Q: The target is the bacterial flagellar secretion chaperone FliS: MQNPQEVYMKKWLETASPVEIVIALYEKMESLLKDIVEMYEKEGENRDTKKEVELANRVSEILYYLKGTLDMKRGGEVAKNLNQFYGICISQLSKAMAEKNLELYKDLLKAIGEMKDAWQEVRKKTG

The starting binder is a nanobody: QVQLQESGGGLVAAGGSLRLSCAASGNTFSRLVMGWYRQAPGKERELVASISAYGSTLYADSVKGRFTISRDNAKNTVYLAMASLKPEDTAVYYCAAARFEYKLTAILFRLLLDYWGQGTQVTVSS

Where do they meet?

A: All structures and outcomes here are computed predictions, untested by experiment. Numbering runs sequentially along each chain, without an antibody scheme.

The site is mostly helical. The target offers a hydrophobic patch of Ala16, Ile21, Ala24, Leu25, Ile62 and Tyr65, bordered by charged Glu14, Lys28, Arg58 and Glu61. The nanobody covers it with its CDR3 loop, using Phe100, Tyr102, Ile107, Leu108, Leu111 and Leu112. Binder Arg110 and Asp114 form salt bridges with target Glu61 and Lys28, respectively. This design is the first template, meaning the best so far, against which each mutant is judged.

Q: Does changing binder tyrosine 102 to phenylalanine gain or lose affinity?

A: It is predicted to lose affinity. Tyr102 lies against target Glu14 and Ala16, whereas the less polar phenylalanine moves to Ile21 and Ala24. Binder Phe100 already occupies that surface, so the rings may compete. The template stays.

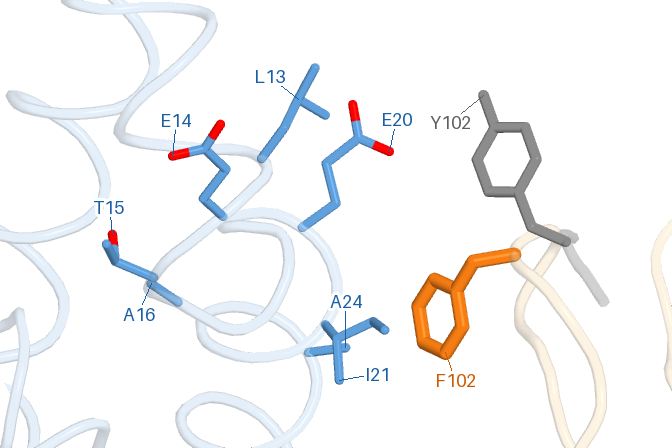
Tyrosine 102 to phenylalanine near target Glu14, Ala16, Ile21 and Ala24, with the old side chain gray, the new one orange and target residues blue. The close-ups each come from a single predicted structure, whose polar contacts are dashed; the text follows the consensus of the predictions, so the two can differ.

Q: Would leucine 108 to valine help or hurt the interaction?

A: Help, by prediction. Leu108 reaches target Ile21, Leu25 and Tyr65, while valine keeps only Tyr65 in this model. A shorter hydrophobic side chain may let the surrounding loop settle more comfortably. This mutant becomes the template.

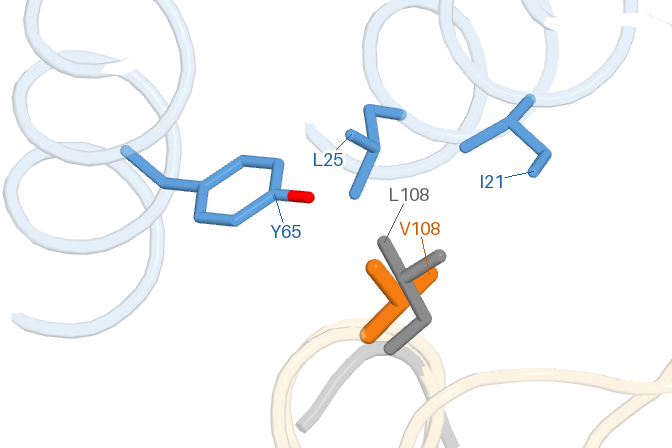
Leucine 108 to valine, with target Ile21, Leu25 and Tyr65.

Q: Do phenylalanine 100 to tyrosine and leucine 111 to phenylalanine together raise, lower or preserve binding?

A: They lower predicted binding sharply. Tyr100 keeps target Ala16 and Ala24 but loses Ile21. Phe111 retains the leucine's contacts with target Leu25, Glu61, Ile62 and Tyr65 and adds a backbone hydrogen bond to Arg58, while binder Leu112 now reaches Lys28. The hydroxyl or the extra bulk may fit poorly, but neither can be blamed separately. Both are dropped.

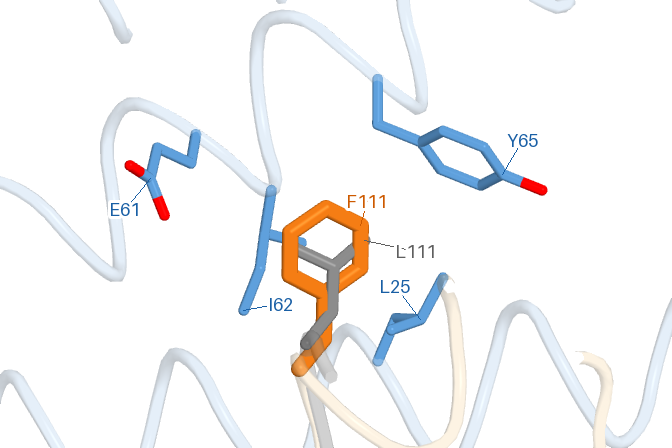
Leucine 111 to phenylalanine, with target Leu25, Glu61, Ile62 and Tyr65.

Q: Is affinity gained or lost with isoleucine 107 to glycine?

A: Much is predicted to be lost. Ile107 rests against target Tyr65, and with glycine the binder cannot be placed reliably. Removing the side chain probably both uncovers that ring and loosens the loop. Ile107 stays.

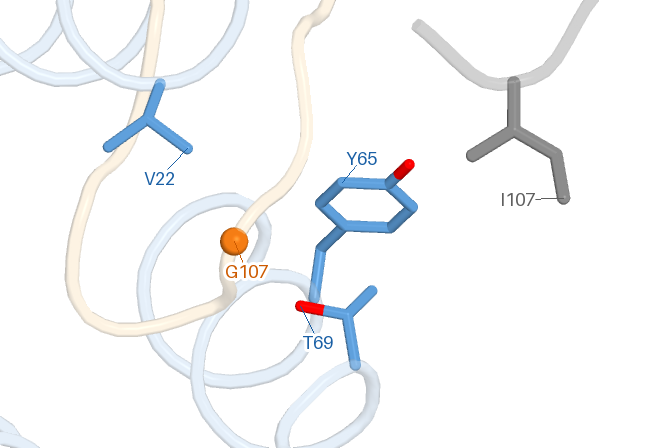
Isoleucine 107 to glycine, overlaid on the template's pose, with target Val22, Tyr65 and Thr69.

Q: Would leucine 112 to isoleucine help or hurt?

A: It is expected to hurt badly. Leu112 sits on target Ala24 and Leu25, and the mutant has no dependable binding position. Isoleucine is similarly hydrophobic but branches nearer the backbone, which suggests shape matters here. Leu112 stays.

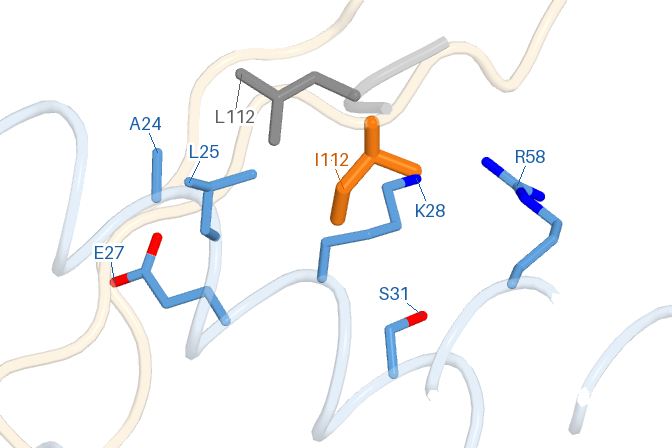
Leucine 112 to isoleucine, overlaid on the template's pose, with target Ala24, Leu25 and Lys28.

Q: Does threonine 105 to aspartate raise, lower or preserve binding?

A: It raises predicted binding. Thr105 has no steady target contact, and aspartate only grazes target Tyr65. The salt bridge from binder Arg110 to target Glu61 also disappears, so the contacts do not explain the gain. The template now carries Val108 and Asp105.

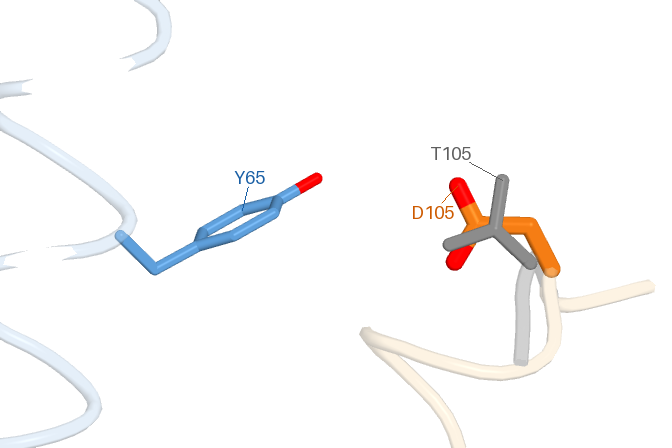
Threonine 105 to aspartate, with target Tyr65.

Q: With leucine 111 to phenylalanine and aspartate 114 to leucine, does the binder gain or lose affinity?

A: It loses heavily in the prediction. In the template, Leu111 nestles among target Leu25, Glu61, Ile62 and Tyr65, and Asp114 pairs with Lys28. The mutant's placement is uncertain. Crowding, the missing charge or both could be responsible, and neither change is kept.

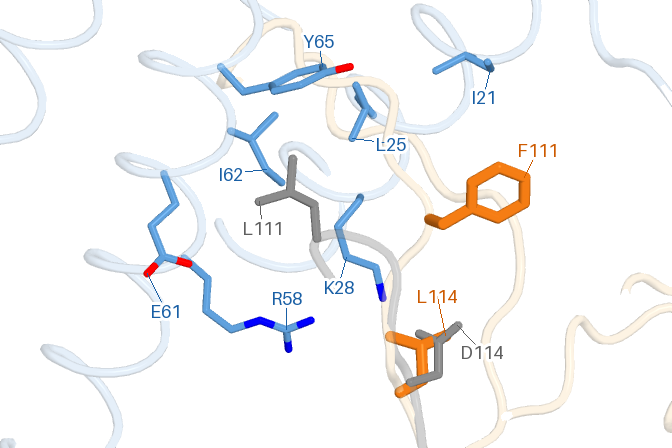
Leucine 111 to phenylalanine and aspartate 114 to leucine, overlaid on the template's pose, with target Leu25, Lys28, Ile62 and Tyr65.

Q: Would leucine 112 to serine help or hurt?

A: Hurt, severely, according to the model, which finds no convincing complex. Small, polar serine presumably cannot cover target Ala24 and Leu25 as leucine does. Taken with the isoleucine result, this suggests a need for both hydrophobic bulk and the appropriate shape. The template stands.

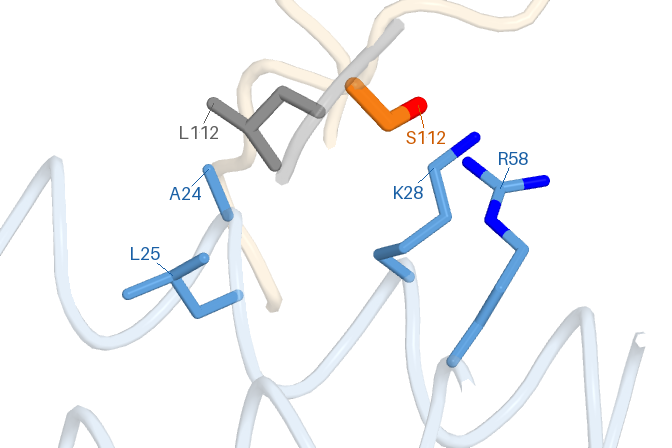
Leucine 112 to serine, overlaid on the template's pose, with target Ala24, Leu25 and Lys28.

Q: Is binding raised, lowered or preserved by aspartate 114 to proline?

A: Predicted binding is greatly lowered, and the docking becomes unreliable. Proline cannot replace the salt bridge to target Lys28, and it also constrains the backbone. Either effect could contribute. Asp114 stays.

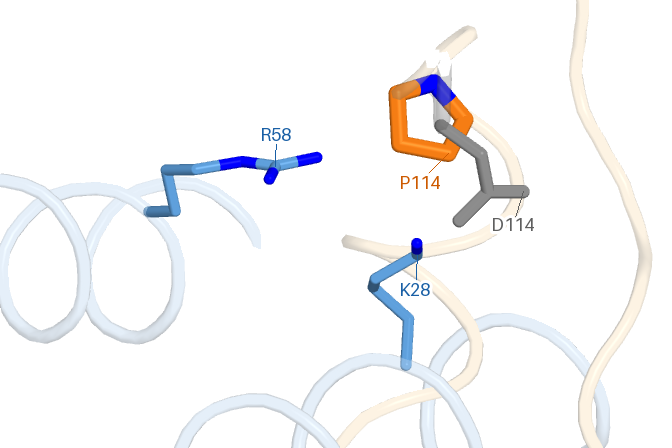
Aspartate 114 to proline, overlaid on the template's pose, with target Lys28 and Arg58.

Q: Do serine 56 to arginine and leucine 113 to tyrosine gain or lose affinity?

A: The pair brings a large predicted loss. In the template, Ser56 in CDR2 hydrogen-bonds to target Glu14, and the backbone of Leu113 to target Arg58. The mutant has no trustworthy arrangement. Either larger side chain might disturb the fit, but their effects cannot be separated. Both are discarded.

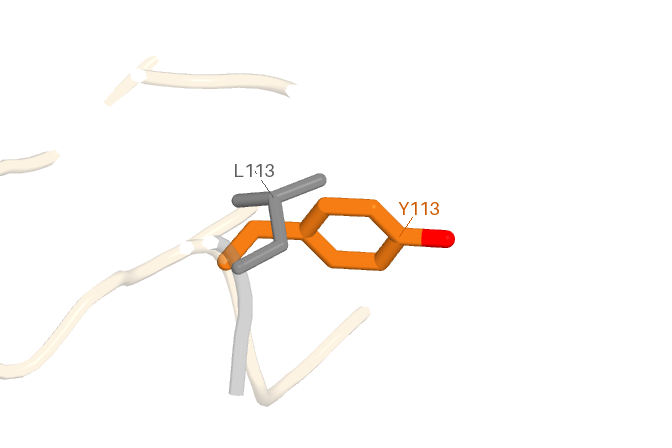
Leucine 113 to tyrosine, with no target residue near enough to be drawn.

Q: Would tyrosine 102 to alanine help or hurt?

A: Neither, really, in the prediction. In the current template, Tyr102 spreads across target Leu13, Glu14, Thr15 and Ala16. Alanine keeps just Glu14 and Ala16, so the ring apparently adds little overall. With no clear gain, the template is unchanged.

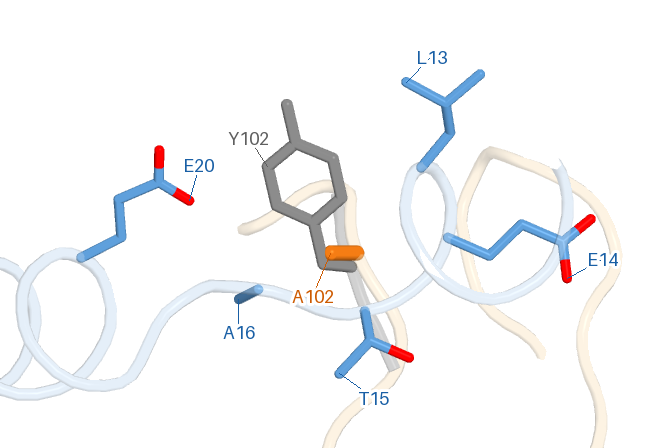
Tyrosine 102 to alanine, with target Leu13, Glu14, Thr15 and Ala16.

Q: Does valine 108 to tryptophan raise, lower or preserve binding?

A: It lowers computed binding markedly. Val108 contacts target Ile21 and Tyr65 in this template. Tryptophan keeps both and adds a hydrogen bond to Tyr65, and binder Arg110 regains its salt bridge with target Glu61. Those additions do not account for a loss, but the large ring may strain a spot better suited to something compact. Val108 stays.

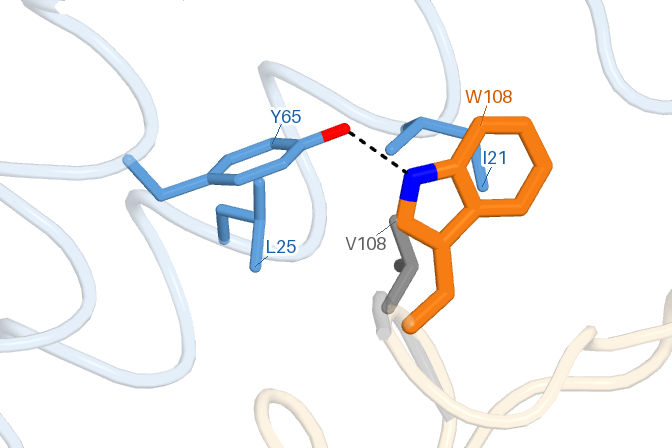
Valine 108 to tryptophan, with target Ile21, Leu25 and Tyr65.

Q: Does aspartate 105 to asparagine gain or lose affinity?

A: It is predicted to lose a great deal. Both residues only brush target Tyr65, but the loop shifts elsewhere. Binder Phe100 leaves target Ala16, binder Tyr102 leaves Glu14 and Ala16, and both meet Glu20. Since aspartate also outperforms neutral threonine, its charge may help organize the loop. Asp105 stays.

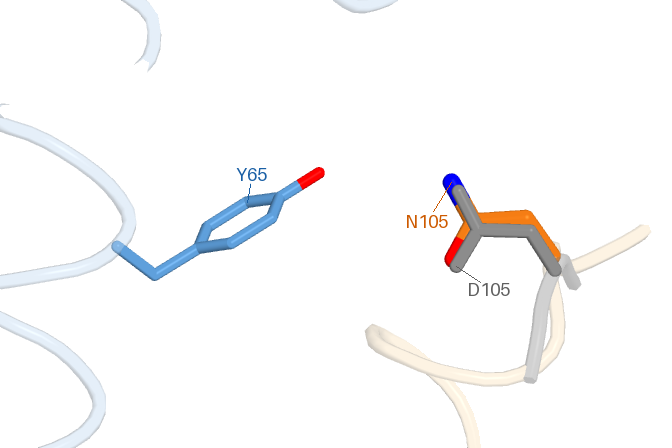
Aspartate 105 to asparagine, with target Tyr65.

Q: Would tyrosine 102 to leucine with valine 108 to leucine help or hurt?

A: Together they are expected to hurt. Leu102 keeps only Ala16 of the tyrosine's target contacts. Leu108 adds target Leu25 to Ile21 and Tyr65, and the bridge from binder Arg110 to target Glu61 returns. The loss agrees with the earlier preference for valine at 108, though Leu102 may contribute. Neither is kept.

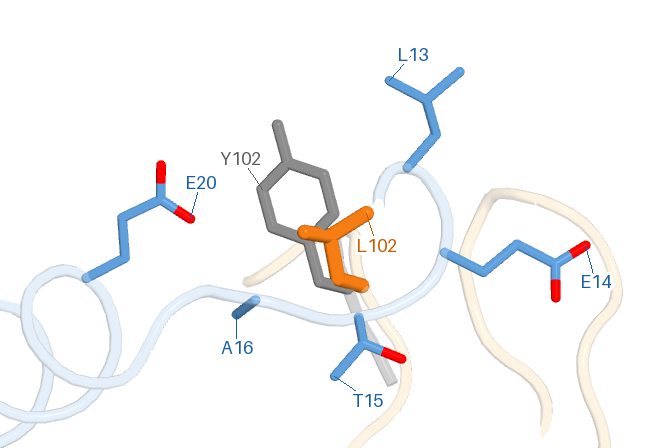
Tyrosine 102 to leucine, with target Leu13, Glu14, Thr15 and Ala16.

Q: Does aspartate 114 to leucine alone raise, lower or preserve binding?

A: It lowers predicted binding steeply, leaving the binder without a settled position. Leucine cannot pair with target Lys28, and this change is damaging even without Phe111. Leucine and proline both remove the charge, which points to the salt bridge as an anchor. Asp114 stays.

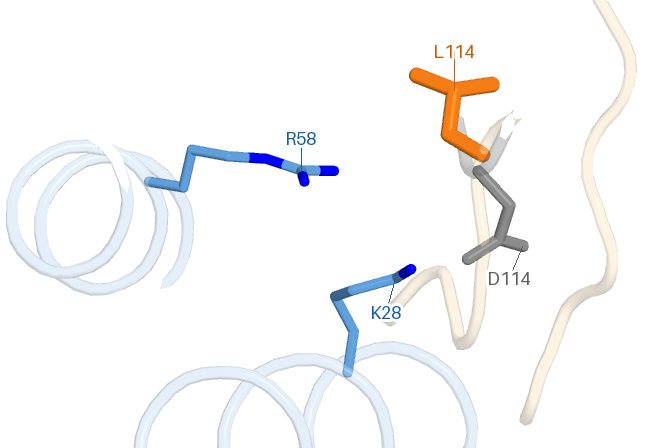
Aspartate 114 to leucine, overlaid on the template's pose, with target Lys28 and Arg58.

Q: Do tyrosine 102 to glycine and leucine 113 to isoleucine gain or lose affinity?

A: They gain predicted affinity. Gly102 just skims target Leu13 and Glu14, where tyrosine lies along Leu13 through Ala16. Ile113 preserves the backbone hydrogen bond to target Arg58. Glycine may let the loop relax, or isoleucine may support it better, but neither earns the credit alone. This mutant becomes the template.

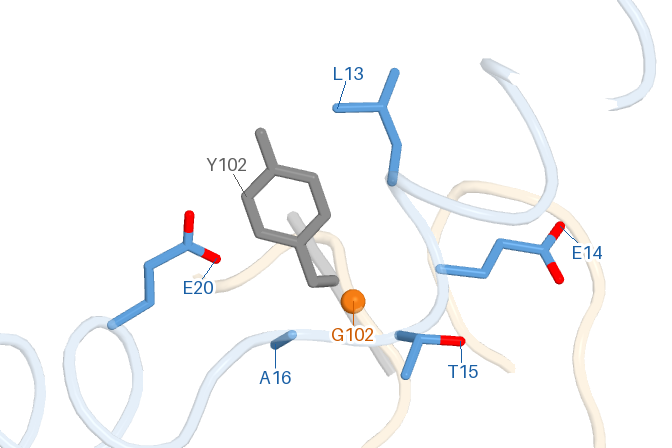
Tyrosine 102 to glycine, with target Leu13, Glu14, Thr15 and Ala16.

Q: Which design is best overall?

A: The one combining Gly102, Asp105, Val108 and Ile113. It is predicted to bind far better than the start, with a confidently modelled interface.

Its sequence is: QVQLQESGGGLVAAGGSLRLSCAASGNTFSRLVMGWYRQAPGKERELVASISAYGSTLYADSVKGRFTISRDNAKNTVYLAMASLKPEDTAVYYCAAARFEGKLDAIVFRLLIDYWGQGTQVTVSS

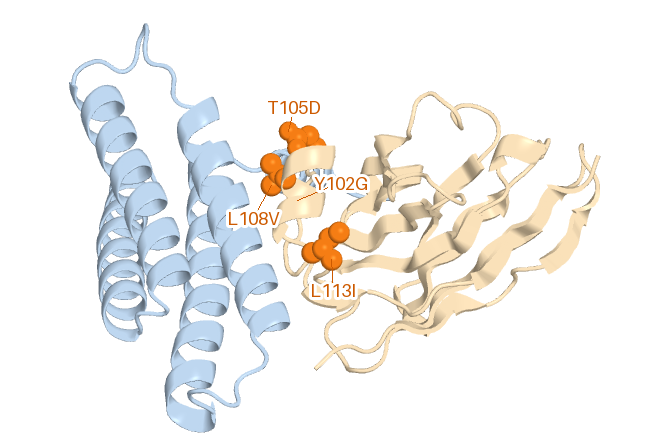
The whole final complex, with the target pale blue, the binder pale orange and side chains that differ from the start as orange spheres.

Q: What does this target want from a binder?

A: The predictions favor closely fitted hydrophobic side chains over its helical patch. Binder Phe100 covers target Ala16 and Ala24, Ile107 rests on Tyr65, and compact Val108 meets Ile21 and Tyr65. Leu111 sits among target Leu25, Glu61, Ile62 and Tyr65, while Leu112 covers Ala24 and Leu25.

At the rim, they favor acidic Asp114 opposite target Lys28, and Asp105 despite its slight contact. The backbones of binder Ile113 and Lys103 hydrogen-bond to target Arg58 and Glu14, respectively, and binder Tyr54 lies against Leu13 and Glu14. Position 102 can be small.

The predictions argue against phenylalanine at 102, extra bulk at 108, glycine at 107, isoleucine or serine at 112, and losing the charge at 105 or 114. Aromatic replacements at 100, 111 and 113 are suspect, though they appear only alongside other changes. Added contacts are a poor guide here, since several mutants gain a hydrogen bond or salt bridge and still lose predicted affinity.